Client: The target is the archaeal 50S ribosomal protein L18e, with this sequence: MTLEHKNERLKELISSLKKQSLEQKTGLWKRIALELERPTRQHRVVNLSKIEHNVKDNDVIIVPGKVLSGGQLTKKVTIYAYQYSKSVADKLNGNVMDIEDAMKKYPNGKNLKIIG

The starting minibinder is: DFKLEGYDIKQLKPEDDGEEVYYMYVRGIDENDNTLEVFAMIKKKEIWFSVFYEKNGVEYEVWDDEMTPAMKKFLKKAKRIIRKEARKRKLIR

The two are predicted to dock like this:
């Protein structure tokens, strides 16, 4: 695919985020959409160690970008991301999910934290 | 207290889905370099405001019931700036 061809999932996700932001009258989903609209090389990239050092137990976080498996995560947090490797999913025993799942579970995004 | 660091009017263009939505930002910073950003979305001549607080790379939206007096003071100032600019550009009445 050329640089102009973002995958259809990304385009659909961005559109859904903008729609939900307007429907819920909240800024969170629009802010995530704007981050994802950036060229892929500018997307947020976050290792597990950064998450470990910046969050508290029971936080729910969104990464508008990719989670990498560097370091360890011992805190009990819920993670939603645009992308994450199989090694991250394995390391977290599947406790990492897509942003679309966050949109369904938390329609207005209240108390969600953005990390990147 | 948050001091005005600056404000920016991002590119005003229609969204990819055909809806015309415009954006404006006003950013404040406190003594510890924490930021408060008032984000405005404008559609059909109406403005919606959202407030974001950032500390140590962690950012979240601040709801009305969570705002400190300092945040409310800055928000009032930021709204005035945004409405003035939006009227100047004929994006609202």
């Amino acid at each position: 695919m050329t640089l102009e061809h973002k995958n259809e999932r990304l385009k659909e996700l961005i559109s859904s985020l903008k729609k939900q932001s307007l429907e819920q009258k909240t800024g969170l989903w629009k802010r995530i959409a704007l981050e994802l609209e950036r060229p892929t090389r500018q997307h947020r990239v976050v290792n597990l160690s950064k998450i470990e050092h910046n969050v508290k137990d029971n936080d729910v976080i969104i990464v508008p970008g990719k989670v990498l498996s560097g370091g360890q995560l011992t805190k009990k947090v819920t993670i939603y991301a645009y992308q994450y490797s199989k090694s991250v999913a394995d390391k977290l025993n599947g406790n990492v999910m897509d942003i679309e799942d966050a949109m369904k579970k938390y329609p207005n995004g209240k108390n969600l934290k953005i990390i990147g | 207290d948050f001091k005005l660091e600056g404000y920016d009017i991002k590119q005003l263009k229609p969204e990819d889905d055909g809806e015309e939505v415009y954006y404006m930002y006003v950013r404040g910073i406190d003594e510890n370099d924490n930021t408060l950003e008032v984000f405005a979305m404008i559609k059909k001549k109406e403005i919606w405001f959202s407030v974001f607080y950032e500390k140590n790379g962690v950012e979240y939206e601040v709801w009305d019931d969570e705002m400190t007096p300092a945040m409310k003071k800055f928000l009032k100032k930021a709204k005035r700036i945004i409405r003035k600019e939006a009227r100047k550009r004929k994006l609202i009445r």

Consultant: All structures here are computed rather than measured, as is every verdict on whether an edit strengthens, weakens or maintains binding.

Client: What does I47V do in the binder's fourth strand?

Consultant: Predicted binding is about the same, so the starting design remains the baseline. Neither isoleucine nor the smaller valine makes lasting contact with the target. Elsewhere, binder D65 loses its salt bridge to target K110, at no apparent cost.

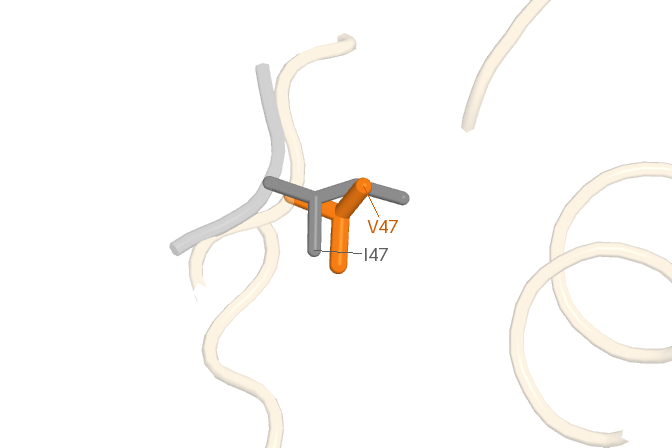
The I47V site, with no target residue near enough to draw; close-ups show old side chains in gray, new ones in orange and target residues in blue. Here and below, any dashes link polar atoms that lie close in one sampled model; the description keeps to bonds found in a majority of the models.

Client: And K43S/F49Y, in strands three and four?

Consultant: This is expected to be a weaker binder. K43 grazes target L22, and the short serine loses that touch. Position 49 stays off the interface with either ring. So small a contact change does not readily explain the decline.

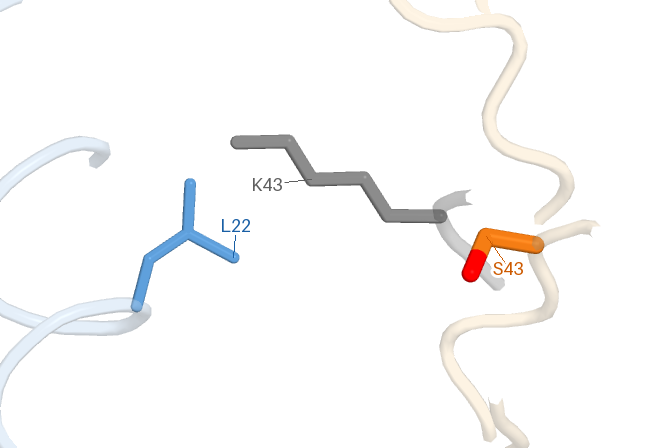
K43S beside target L22.

Client: What about E15W/F39Q/E59F?

Consultant: Predicted binding hardly moves. In a binder loop, W15 gives up salt bridges to target K18 and K30 but lies against K18 and L22. On strand three, Q39 hydrogen-bonds to K30 where phenylalanine packed. On strand five, F59 loses the salt bridge to target R31, but rests against R31 and I114 and keeps the backbone hydrogen bond to I114. Gains and losses may cancel.

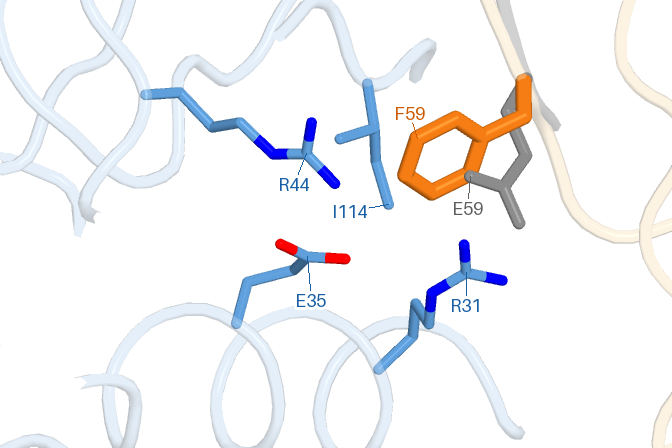
E59F with target R31, E35, R44 and I114.

Client: How does D16N/M41F/S50E fare?

Consultant: Predicted binding is greatly reduced, and the binder can no longer be placed reliably. In the baseline, loop residue D16 makes no stable contact, M41 leans on target K30, and S50 in strand four just reaches target G27. A rigid ring or a long charged side chain might crowd this patch, but no single edit can be blamed.

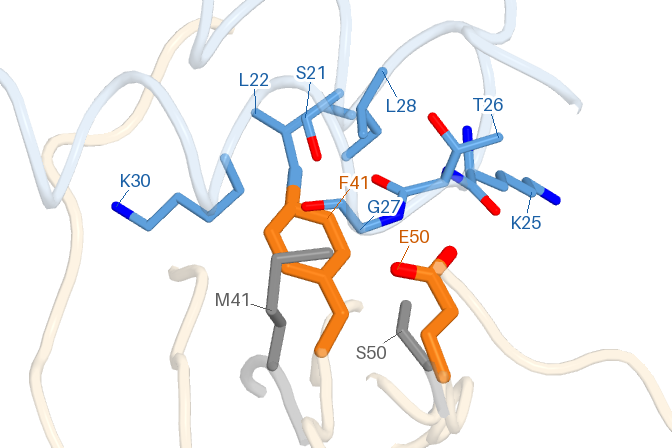
S50E and M41F near target residues including T26, G27 and K30.

Client: What happens with E59A/Y60R in strand five?

Consultant: A weaker binder is expected. Alanine keeps the backbone bond to target I114 but loses the packing and salt bridge with R31, although binder E54 now pairs with that arginine. R60 only skims target L112 and K113, whereas tyrosine rested on K113. Binder E61 also loses its hydrogen bonds to the backbone of target G27 and L28, so the cost may be spread out.

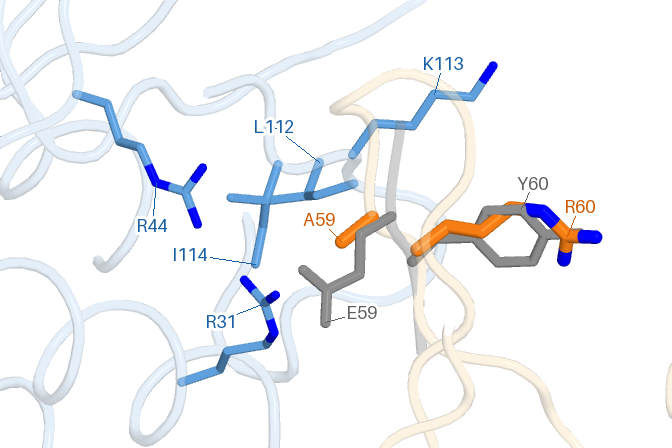
E59A and Y60R with target R31, R44, L112, K113 and I114.

Client: And E59I/Y60Q/W63D?

Consultant: Predicted binding is essentially unchanged. I59 trades its contacts with target R31 for packing on I114, and Q60 still lies along K113. In the following loop, D63 forms a salt bridge with target K110, where tryptophan packed. Binder E61 again loses its backbone partners, but new contacts, including binder V21 against target L22, may compensate.

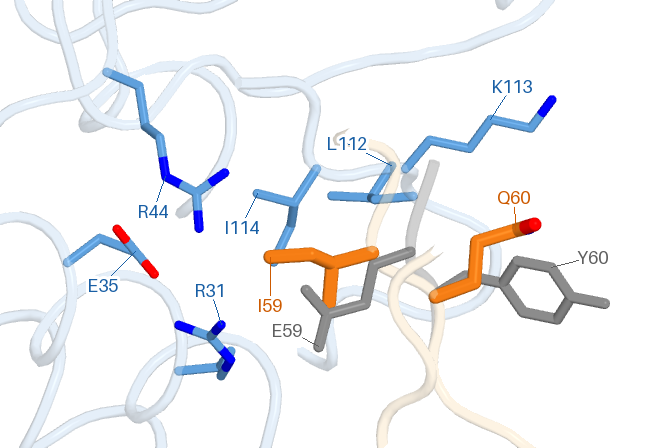
E59I and Y60Q near target residues including R31, K113 and I114.

Client: What does E37Y do alone, on strand three?

Consultant: It leaves predicted binding about level. The glutamate's salt bridge to target R31 disappears, and tyrosine finds no lasting partner. That bridge seems dispensable here, perhaps because binder E59 also pairs with R31.

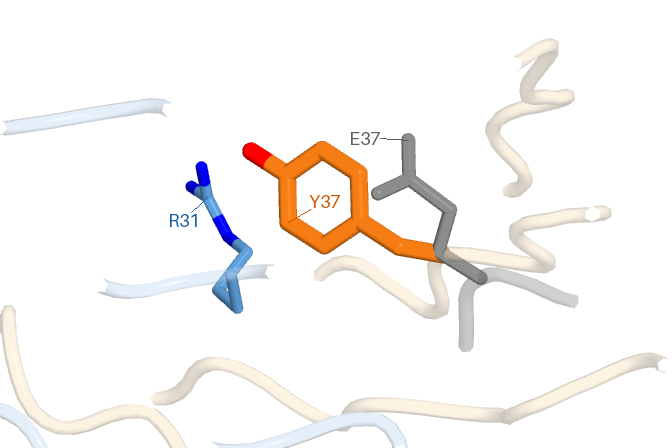
E37Y beside target R31.

Client: How about Y60A/E66S?

Consultant: There is no appreciable change in predicted binding. Alanine only brushes target L112 and K113, and serine loses E66's faint contact with K110 and N111. Binder W48 gains a hydrogen bond to the backbone of target K25. The ring at 60 appears not to be essential.

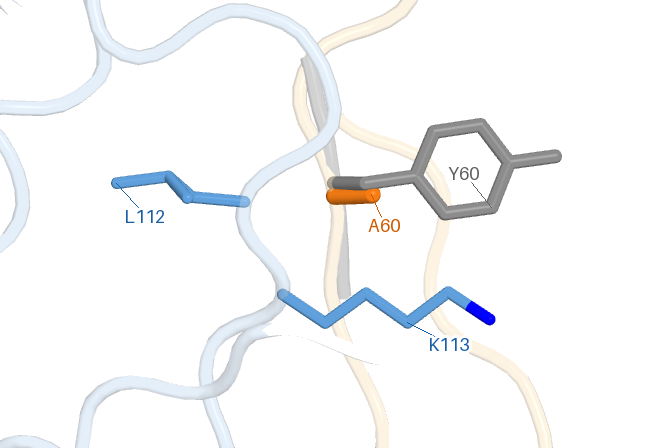
Y60A with target L112 and K113.

Client: What is the effect of Y23D, in strand two?

Consultant: Predicted binding is improved, and this becomes the baseline. Tyrosine packed against target K30 and hydrogen-bonded to it; aspartate forms a salt bridge instead. A compact acid plausibly suits the lysine's positive tip better. Binder E15 loses its own bridge to K30 and settles against target L22, while binder F39 gains contact with G27.

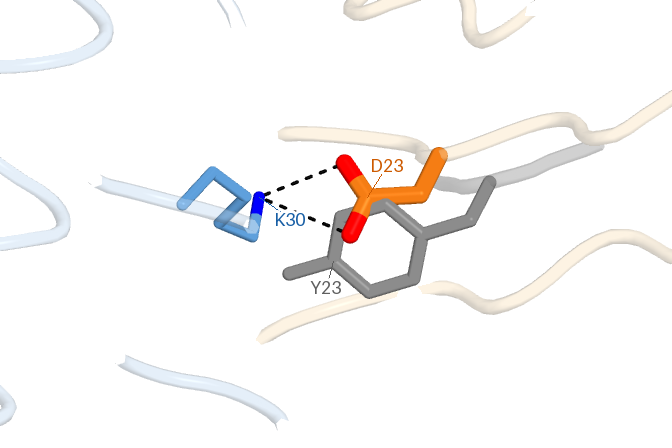
Y23D beside target K30.

Client: And D23Y/Y25L/E59I on that baseline?

Consultant: The result is expected to be a weaker binder. Restoring tyrosine removes the salt bridge to target K30. Nearby on strand two, leucine loses the contact binder Y25 makes with target L34, and I59 exchanges R31 for packing on I114. The reversal at 23 probably contributes, given the previous step, but the others may too.

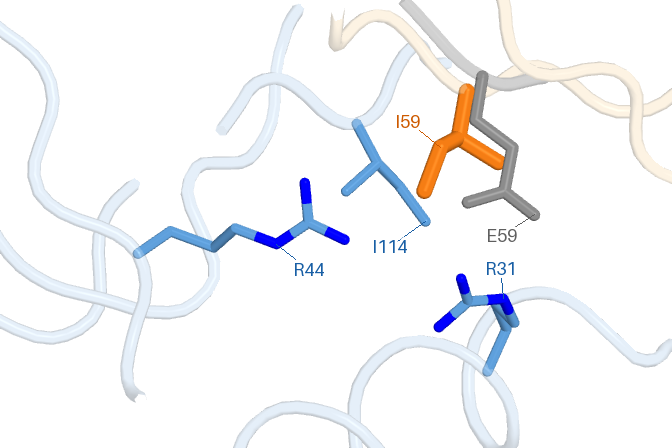
E59I with target R31, R44 and I114.

Client: What comes of W48F/E61M, in strands four and five?

Consultant: This is expected to be a stronger binder, and both edits join the baseline. The smaller ring at 48 still rests on target K25. M61 replaces a hydrogen bond to the backbone of target L28 with packing against T26 and L28, and binder M41 now reaches T26 too. A flexible nonpolar chain may suit this spot by avoiding the cost of burying a charge, though neither edit is tested separately.

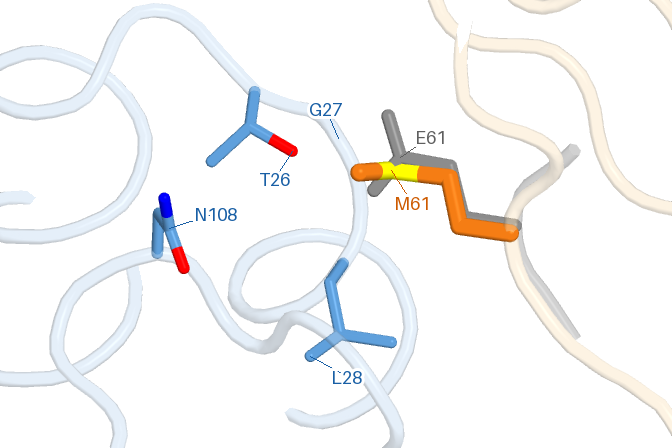
E61M with target T26, G27, L28 and N108.

Client: What about D17L/S50T/E59I?

Consultant: Predicted binding is reduced. Loop residue L17 gains contact with target K18 and L22. T50 keeps the hydrogen bond that serine now makes to the backbone of target G27, and adds packing there. However, I59 loses the salt bridge to R31, while binder K43 leaves target L22 and binder W63 leaves N108. The added nonpolar contact apparently fails to cover the losses.

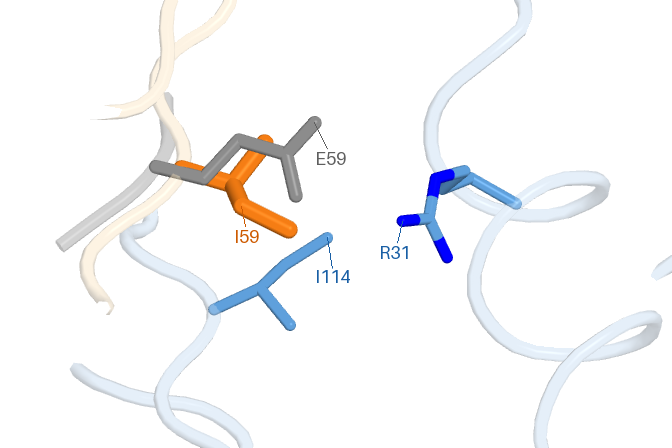
E59I with target R31 and I114.

Client: And P14I/S50T/A70S?

Consultant: Predicted binding improves, so all three edits enter the baseline. T50 again hydrogen-bonds to target G27 and packs against it, plausibly because glycine leaves room for an extra methyl group. Binder M61 gains contact with target G109. Loop position 14 and helix position 70 have no lasting target contact before or after. Threonine is the visible explanation, but indirect effects of the other two remain possible.

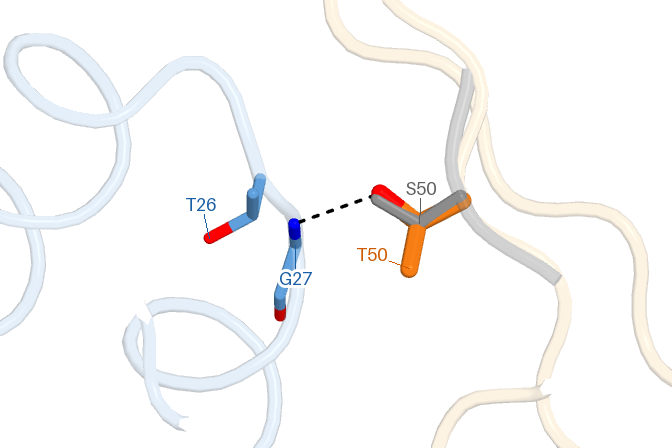
S50T beside target T26 and G27.

Client: Does R83E, in the binder's helix, change anything?

Consultant: Predicted binding holds steady, and the baseline keeps R83. Neither side chain engages the target, which probably explains why reversing the charge matters so little.

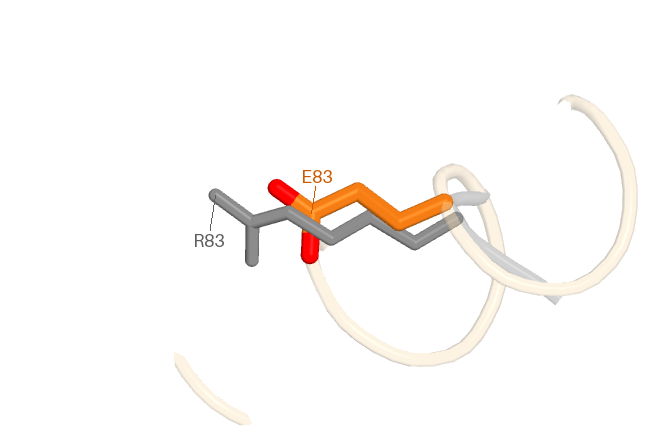
The R83E site, with no target residue near enough to draw.

Client: What happens with E37K/E59D?

Consultant: A much weaker binder is expected. K37 puts a positive charge beside target R31, where glutamate formed a salt bridge. The shorter D59 retains both its bridge to R31 and its backbone bond to I114. Binder F39 loses its packing on target G27 and K30, and M61 leaves G109. Since tyrosine was tolerated at 37, repulsion is the likelier cause than the missing bridge, though D59 may contribute.

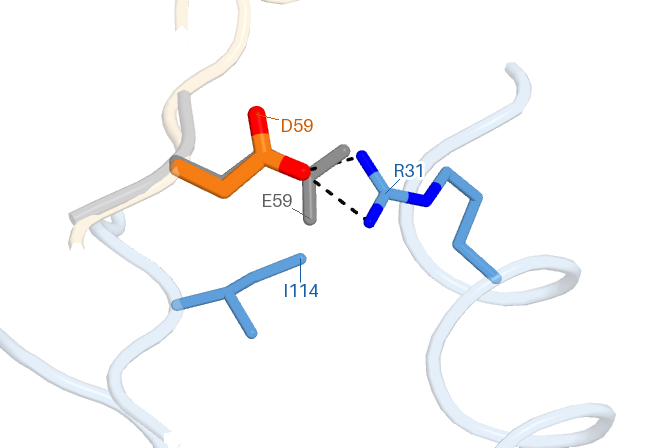
E59D with target R31 and I114.

Client: How does M41Y/N56T/W63E turn out?

Consultant: Predicted binding falls sharply. Y41 hydrogen-bonds to target S21 and packs on S21, L22 and K30, but loses methionine's contact with T26. Loop position 56 only grazes target N54 either way, and E63 scarcely reaches K110, on which tryptophan rested. Both designs with a ring at 41 do badly, suggesting a poor fit there, but both carry other edits.

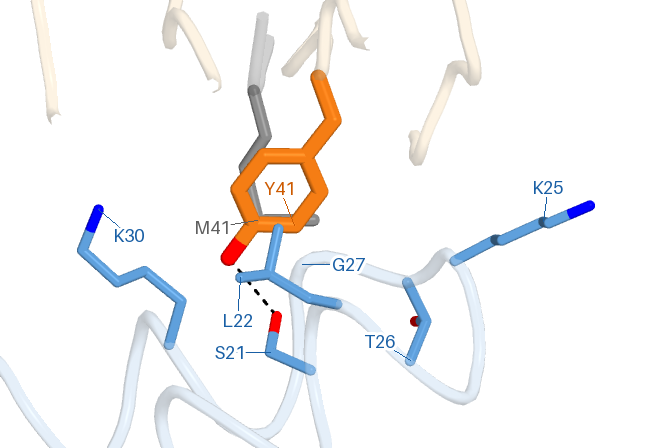
M41Y near target residues including S21, L22, T26 and K30.

Client: And E59I by itself?

Consultant: Predicted binding is reduced. The backbone bond to target I114 survives, but the salt bridge to R31 goes, and isoleucine adds no packing here. This isolates a preference for glutamate in this baseline. The earlier level results with phenylalanine or isoleucine may reflect their packing on I114 together with help from accompanying edits.

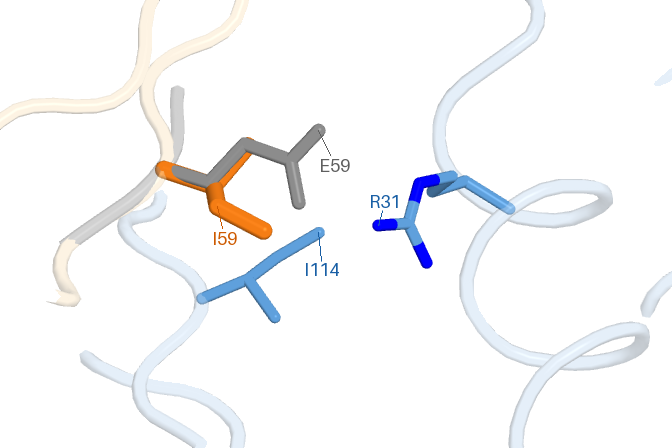
E59I alone, with target R31 and I114.

Client: Which design comes out best overall?

Consultant: The one carrying P14I/Y23D/W48F/S50T/E61M/A70S. It is expected to be a much stronger binder than the starting design, and its interface is modelled with confidence.

Its sequence is: DFKLEGYDIKQLKIEDDGEEVYDMYVRGIDENDNTLEVFAMIKKKEIFFTVFYEKNGVEYMVWDDEMTPSMKKFLKKAKRIIRKEARKRKLIR

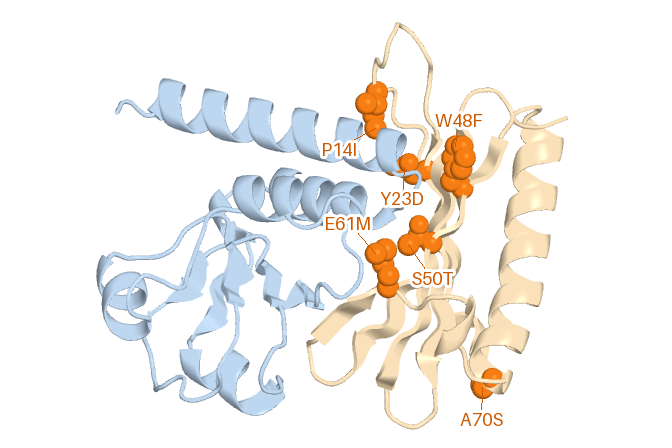
The final complex, with the target in pale blue, the binder in pale orange and side chains that differ from the start as orange spheres.

Client: What does this target want from a binder?

Consultant: The predictions favor a sheet that presents acids to the target's K30 and R31 and nonpolar side chains around them. Binder D23 pairs with K30. E59 pairs with R31, alongside the more dispensable E37, while its backbone bonds to the target strand at I114.

Across target residues 25 to 31, the favored design places phenylalanines at binder positions 39, 48 and 52, flexible methionines at 41 and 61, and a small, hydrogen-bonding threonine at 50 against G27. Binder V58 lies against target N54, K113 and I115, and binder V21 and K43 cover target L22. Positions 60 and 63 accept some variety, and 47 and 83 tolerate the edits tried.

The predictions argue against losing the acid at 23 or 59. With less certainty, because these edits come in groups, they also disfavor a positive charge at 37, an aromatic ring at 41 and a long acid at 50.